# Varying a minibinder against a helix-turn-helix regulator

The target is a helix-turn-helix transcriptional regulator from Gammaproteobacteria.

Target sequence: MAYDPLIQALKERREAAGLSQNQTAKMIGVSLKTYQRIERGDTDIKMSHYRTLVENLKTTDLDISLDMLRIDKTTPWDVAAAARTLPPDVRTVLVSLIMMLYRDKTPE

Starting binder sequence: SNEEEKEKLLREIVKILEKVIKKAAEKSREEILLILIAIILGVLKGADPERVESAFKIVFDIVEDDDDNSEDDKKEVKKLLKEMYKVVMKLMKV

Predicted starting complex, target first:
Amino acid sequence: MAYDPLIQALKERREAAGLSQNQTAKMIGVSLKTYQRIERGDTDIKMSHYRTLVENLKTTDLDISLDMLRIDKTTPWDVAAAARTLPPDVRTVLVSLIMMLYRDKTPE
Amino acid sequence: SNEEEKEKLLREIVKILEKVIKKAAEKSREEILLILIAIILGVLKGADPERVESAFKIVFDIVEDDDDNSEDDKKEVKKLLKEMYKVVMKLMKV
């Protein structure tokens, strides 16, 4: 199933947080049975439930995606080393996009 | 050289990324950017192509699920994402 890496990443974070399937089902507003079907891969997770899980598991889309990609984050230098391989002008564009999002979120 | 080709493809990817973020719905821009950054970093660290495809699937679904964008805007963003996907796959072969 196309969502299998995402579901595995979310499950791992649920377990690391010490949360039961029932607690997590309540968190996203579904029955325990529905949550078990999602986590088993029998039904696709809705994007609204994905977003609620990201927020409540106190993680980010970046961290979940790195988990899905199996990028080891136990050593911060692995991520920093990858970023250092980027040409300086590419890094500048990525930073400017981040700053643009921050500016766009400022109400005026 | 392979190094020059990688840099060329990375520059293409970020040009497309800029267009995607500027056209994406405001509510989803951060999600899309963070996932696409993870994809770029993952490719540089040798991520499995199947997992890269799965991460792109999430981005496509975020774009499709957005209730603030028109269908024309969603089509445009999805077209840009398909272009980015092709360049990312090419980078993985270098």

Every structure described here, and every gain, loss or neutral effect, is a computational estimate rather than a measurement.

## Trial 1: R11Q

R11Q is predicted to be tolerated, and the starting design remains the running best. In binder helix 1, R11 lies against target P87 and forms a salt bridge with target D89. Glutamine gives up P87 but hydrogen-bonds to D89, so a neutral polar partner seems sufficient here.

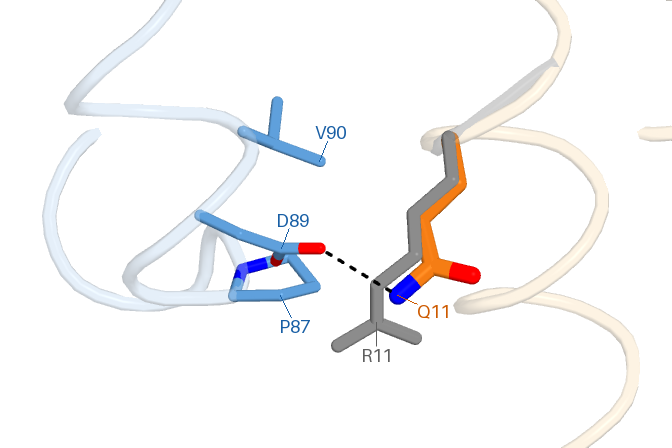
R11Q near target P87, D89 and V90, with the old side chain gray, the new one orange and target residues blue. Here and below, any dashes link polar atoms that lie close in one sampled model; the text counts only contacts that most of the models share.

## Trial 2: E18Y

E18Y makes no clear difference in silico and is not kept. This helix 1 side chain trades target V93 for L97, while binder L44 loses target A82 and binder S54 loses a hydrogen bond. An aromatic ring suits a nonpolar surface in principle, but brings no net gain.

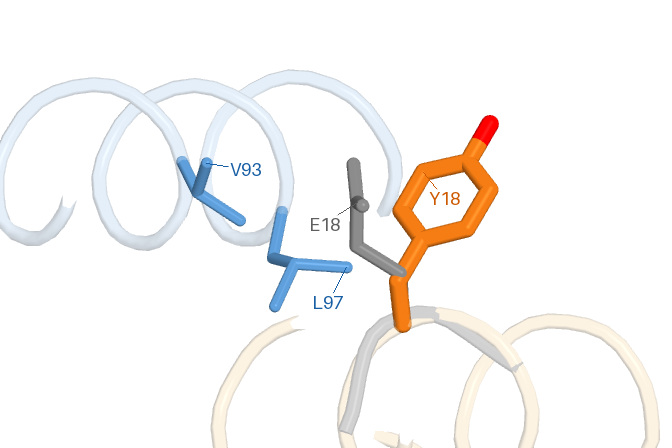
E18Y with target V93 and L97.

## Trial 3: A47E

A47E is predicted to stabilize the complex and becomes the running best. Alanine, in the loop between binder helices 2 and 3, touches only target L69. Glutamate keeps that contact and adds a salt bridge to target R70, which plausibly explains the gain.

Other contacts rearrange too. Binder L10 gains target P87 and V90, and binder E31 swaps its salt bridge with target R51 for a hydrogen bond to the backbone of target D61.

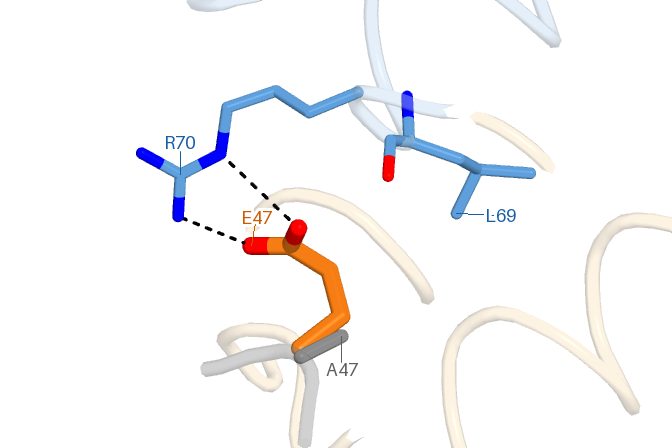
A47E with target L69 and R70.

## Trial 4: R11K/I35F/S54Q

R11K/I35F/S54Q is predicted to be severely damaging and is discarded. Beforehand, binder R11 pairs with target D89, I35 in helix 2 sits against target D61, L62 and S65, and S54 in helix 3 touches target M68. The variant cannot be placed reliably on the target. Lysine preserves the charge, so crowding at 35 or 54 is a likelier cause, though neither is tested alone.

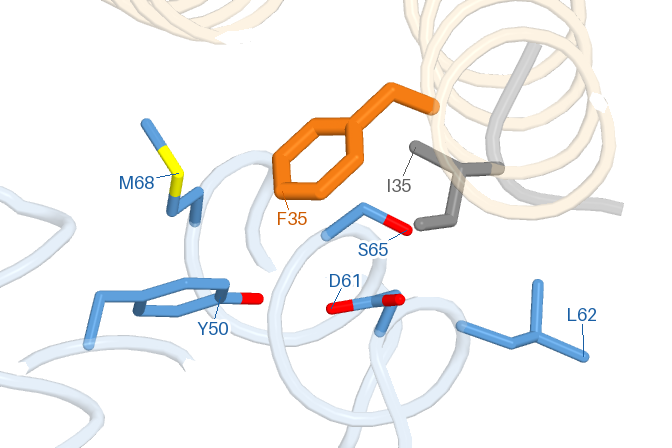
I35F with target Y50, D61, L62, S65 and M68.

## Trial 5: D61S

D61S leaves predicted binding about the same and is not adopted. The aspartate in binder helix 3 touches target M47 and forms a salt bridge with target R51. Serine retains only a hydrogen bond to R51, suggesting that the charge is dispensable.

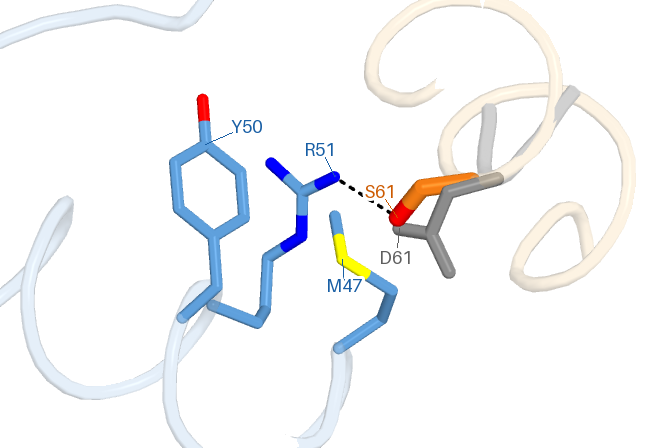
D61S with target M47, Y50 and R51.

## Trial 6: I39Y

I39Y underperforms badly in silico, so the running best stands. The isoleucine in helix 2 only grazes target L69, yet tyrosine leaves no trustworthy model of the complex. That marginal contact does not explain the result; the larger ring may disturb the binder's own packing.

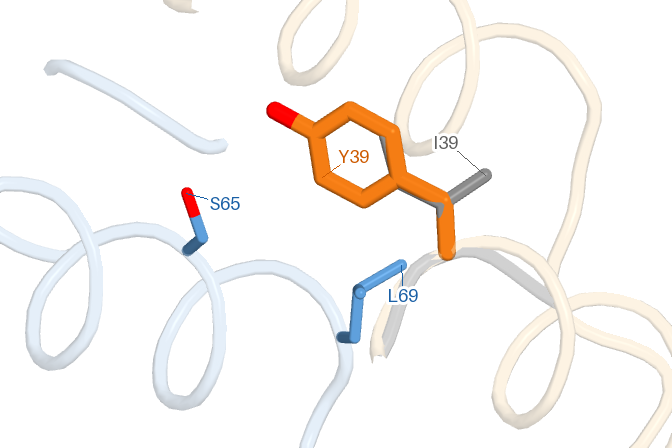
I39Y with target S65 and L69.

## Trial 7: A55V

A55V is predicted to be neutral and is set aside. In helix 3, valine extends alanine's contact with target L69 to S65 and M68, while neighboring binder S54 loses M68. There appears to be room for a small branched residue, but no reward.

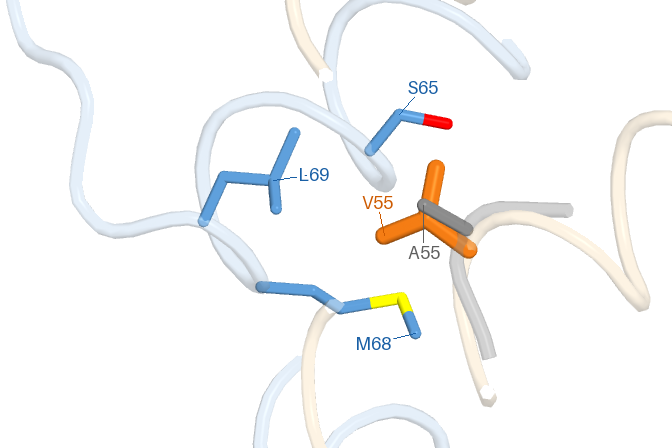
A55V with target S65, M68 and L69.

## Trial 8: E7Y

With E7Y, the design is predicted to bind about as well, and the running best is unchanged. Either side chain rests on target P87. Further along helix 1, binder V14 gains target L94 as binder L17 loses target L97. Position 7 seems undemanding.

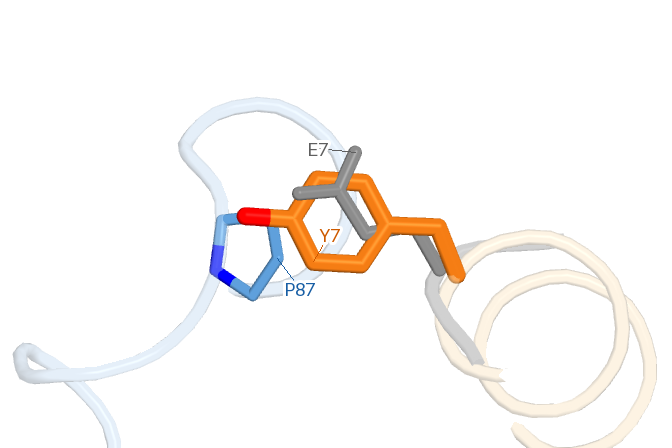
E7Y with target P87.

## Trial 9: L10M/A38V/I62E

L10M/A38V/I62E is predicted to destabilize the complex greatly and is dropped. In the running best, binder L10 covers target P87 and V90, A38 skims target L66, L69 and I71, and I62 touches target D61. No dependable arrangement emerges for the variant. Glutamate at 62 could repel target D61, or valine could crowd position 38, but the causes cannot be separated.

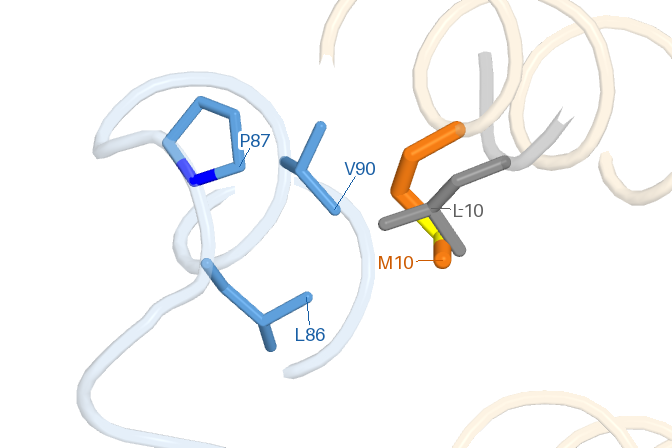
L10M with target L86, P87 and V90.

## Trial 10: D65E

D65E is predicted to be tolerated but is not carried forward. The aspartate in binder helix 3 forms a salt bridge with target R51, whereas the longer glutamate finds no lasting partner. That bridge seems to contribute little, perhaps because binder D61 also pairs with the same arginine.

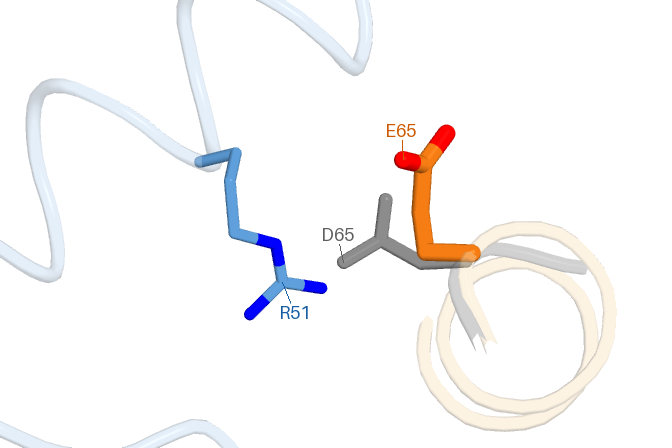
D65E with target R51.

## Trial 11: E18T

E18T performs on a par with the running best in silico and is not kept. Glutamate now lies against target L97, and threonine does likewise. Together with E18Y, this suggests that the position accepts varied sizes and needs no charge.

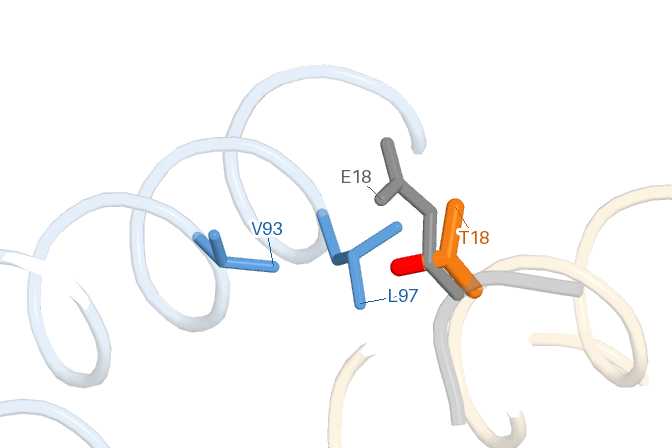
E18T with target V93 and L97.

## Trial 12: I35H/S54Y/D61L

I35H/S54Y/D61L is predicted to bind far worse and is rejected. Binder H35 hydrogen-bonds to target S65 and the backbone of target D61. Binder Y54 reaches beyond target M68 to D4, P5 and L6, and binder L61 trades the salt bridge with target R51 for nonpolar contacts and a backbone hydrogen bond.

Meanwhile, binder E31 loses its hydrogen bonds to the target backbone, and binder R29 loses target L101. Those losses, or the cost of burying a polar histidine, may outweigh the additions. More contacts need not mean a better design.

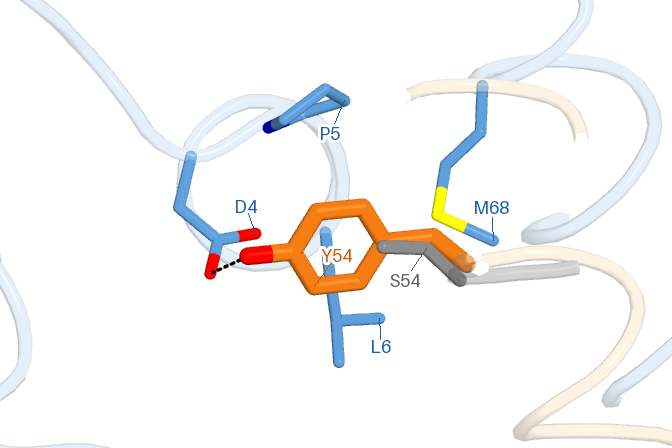
S54Y with target D4, P5, L6 and M68.

## Trial 13: L17I/E50P/I62Y

L17I/E50P/I62Y underperforms in silico, leaving the running best in place. Binder L17 rests on target L97, but isoleucine only brushes L94 and L97. Position 50 stays at the fringe of target P5, and Y62 keeps isoleucine's contact with target D61. Looser packing at 17 or proline strain in helix 3 could be responsible.

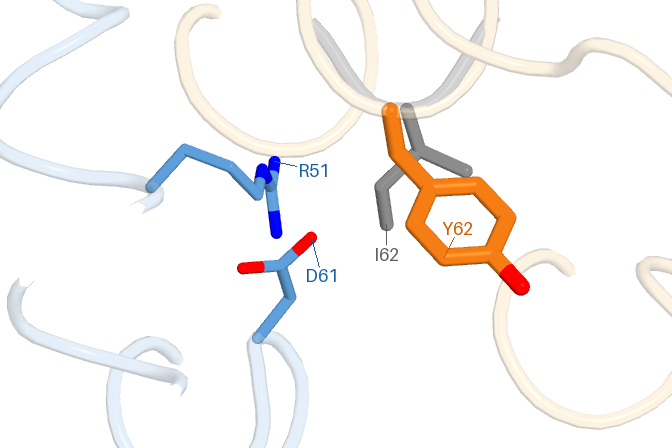
I62Y with target R51 and D61.

## Trial 14: R29K/E50S/D61N

R29K/E50S/D61N has no appreciable predicted effect and is not retained. Binder K29 keeps arginine's contact with target L101 but loses the salt bridge to target D104, and S50 remains marginal to target P5. Binder N61 still touches target M47 and hydrogen-bonds to target R51, echoing the serine result.

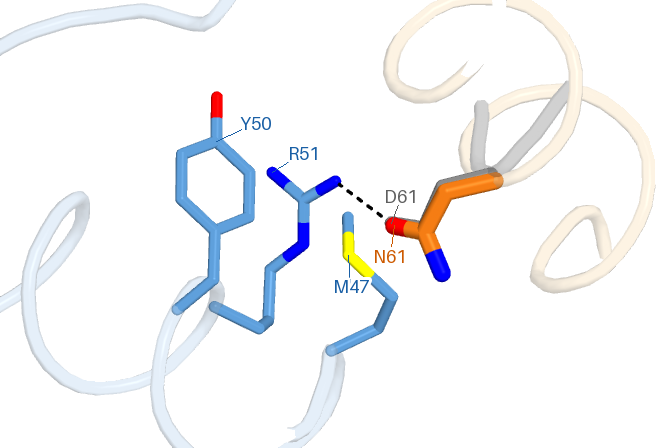
D61N with target M47, Y50 and R51.

## Trial 15: I37L

I37L is predicted to be neutral, so isoleucine stays. Both side chains reach from helix 2 to target L94 and I98. This hydrophobic patch apparently accepts either branching pattern.

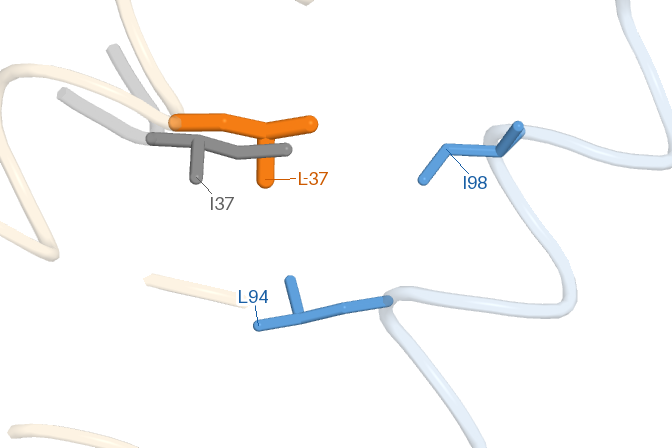
I37L with target L94 and I98.

## Trial 16: D48L/S54Q/D61E

D48L/S54Q/D61E is predicted to be damaging and is discarded. Binder D48 in the loop loses its salt bridge to target R70, position 54 leaves target M68, and position 61 leaves target M47 and R51. The binder settles differently, with helix 2 meeting target I71 and binder L10 losing target P87 and V90. That movement may explain the decline, but no single change can be blamed.

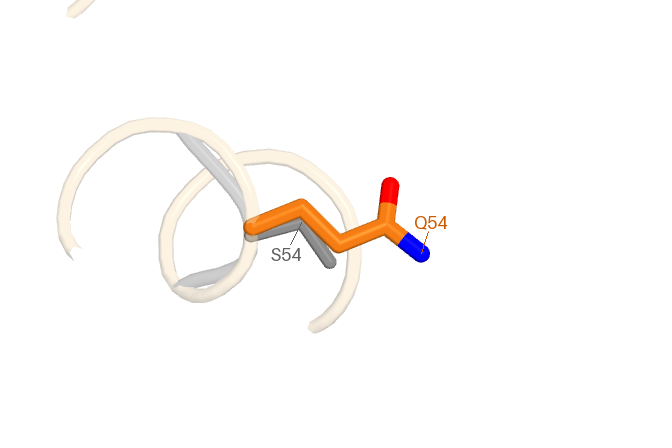
S54Q, with the old binder laid onto the new pose and no target residue near enough to draw.

## Trial 17: L34F/E50K/D61N

L34F/E50K/D61N outperforms the running best in silico and takes its place. Where binder L34 touches only target L62, phenylalanine also reaches P76, V79, A80 and I98, apparently filling a hydrophobic pocket. Binder K50 lies along target Y3 and P5 and hydrogen-bonds to the Y3 backbone, where glutamate made little contact. Binder N61 again hydrogen-bonds to target R51.

Since D61N was part of a neutral trial earlier, F34 and K50 are the likelier contributors, though neither is isolated.

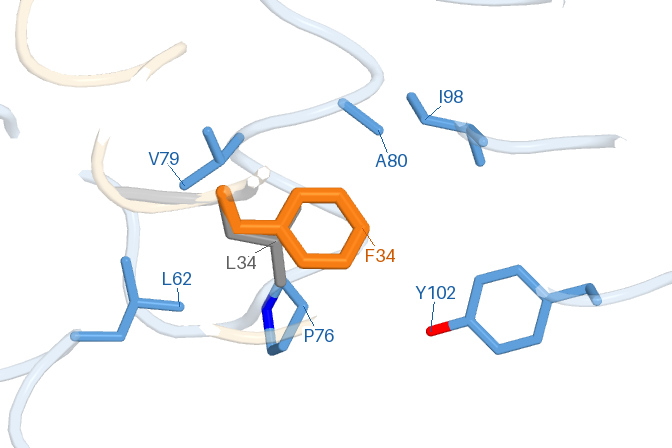
L34F with target L62, P76, V79, A80, I98 and Y102.

## Trial 18: E18F/R29V/S54V

E18F/R29V/S54V is predicted to bind worse and is not adopted. Binder F18 and V29 keep their predecessors' contacts with target L97 and L101, respectively, and V54 adds target L6 to P5 and M68. However, binder L17 and I37 both lose target L94. The extra hydrophobic bulk may unsettle the fit, though the contacts point to no single cause.

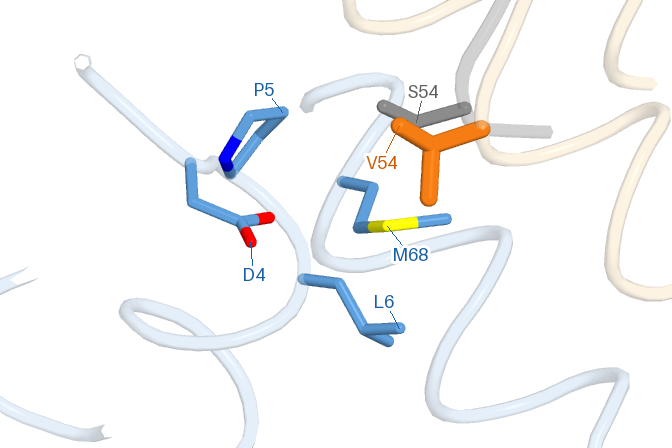
S54V with target D4, P5, L6 and M68.

## Trial 19: K45R/S54G/A55V

K45R/S54G/A55V is predicted to be tolerated, and the running best holds. Binder K45 in helix 2 hydrogen-bonds to the target L69 backbone; arginine switches to the R70 backbone, touches target A82 and forms a salt bridge with target D78. Binder V55 again adds target S65 and M68. Offsetting this, perhaps, binder G54 largely withdraws from the target and binder F34 loses target P76 and V79.

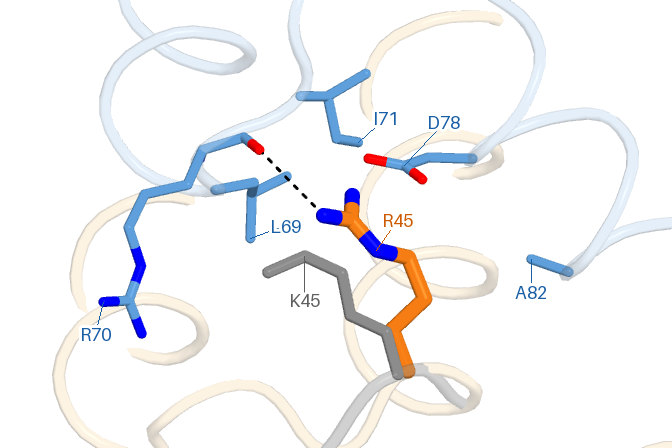
K45R with target L69, R70, I71, D78 and A82.

## The final design

The overall best carries A47E and L34F/E50K/D61N. It is predicted to bind far better than the starting design, with a confidently modelled interface.

Final binder sequence: SNEEEKEKLLREIVKILEKVIKKAAEKSREEILFILIAIILGVLKGEDPKRVESAFKIVFNIVEDDDDNSEDDKKEVKKLLKEMYKVVMKLMKV

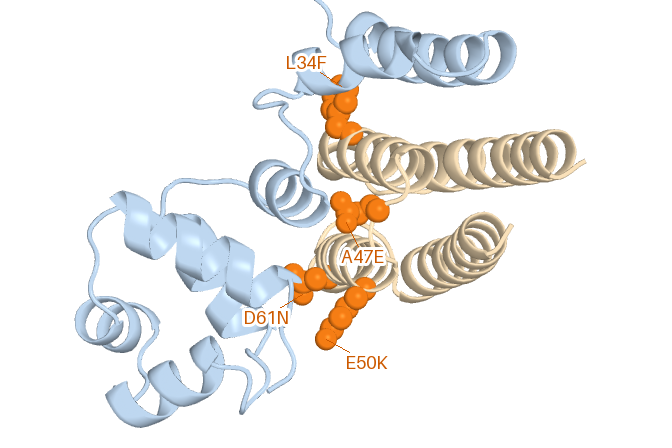
The final complex, with the target pale blue, the binder pale orange and side chains that differ from the start as orange spheres.

## What this target wants from a binder

The predictions favor a hydrophobic center. Binder L10, V14, L17, L33, I37 and L41 cover the target's nonpolar surface from V79 to L101, and F34 fits among target L62, P76, V79, A80 and I98. Binder I35, A55 and I58 cover the stretch from target D61 to L69.

Around that center, they favor an acid at binder position 47 facing target R70, the only gain traced to a single change. Lysine suits binder 50 beside target Y3, and a small polar residue suits binder 61 beside target R51. Binder 11 can offer either a charge or a hydrogen bond to target D89, while binder 7, 18 and 65 appear permissive.

The predictions argue against tyrosine at binder 39. Every trial that replaces binder I35 or I62, or enlarges S54, also underperforms, although always alongside other changes. The safer course in these models is to keep both isoleucines and leave position 54 small.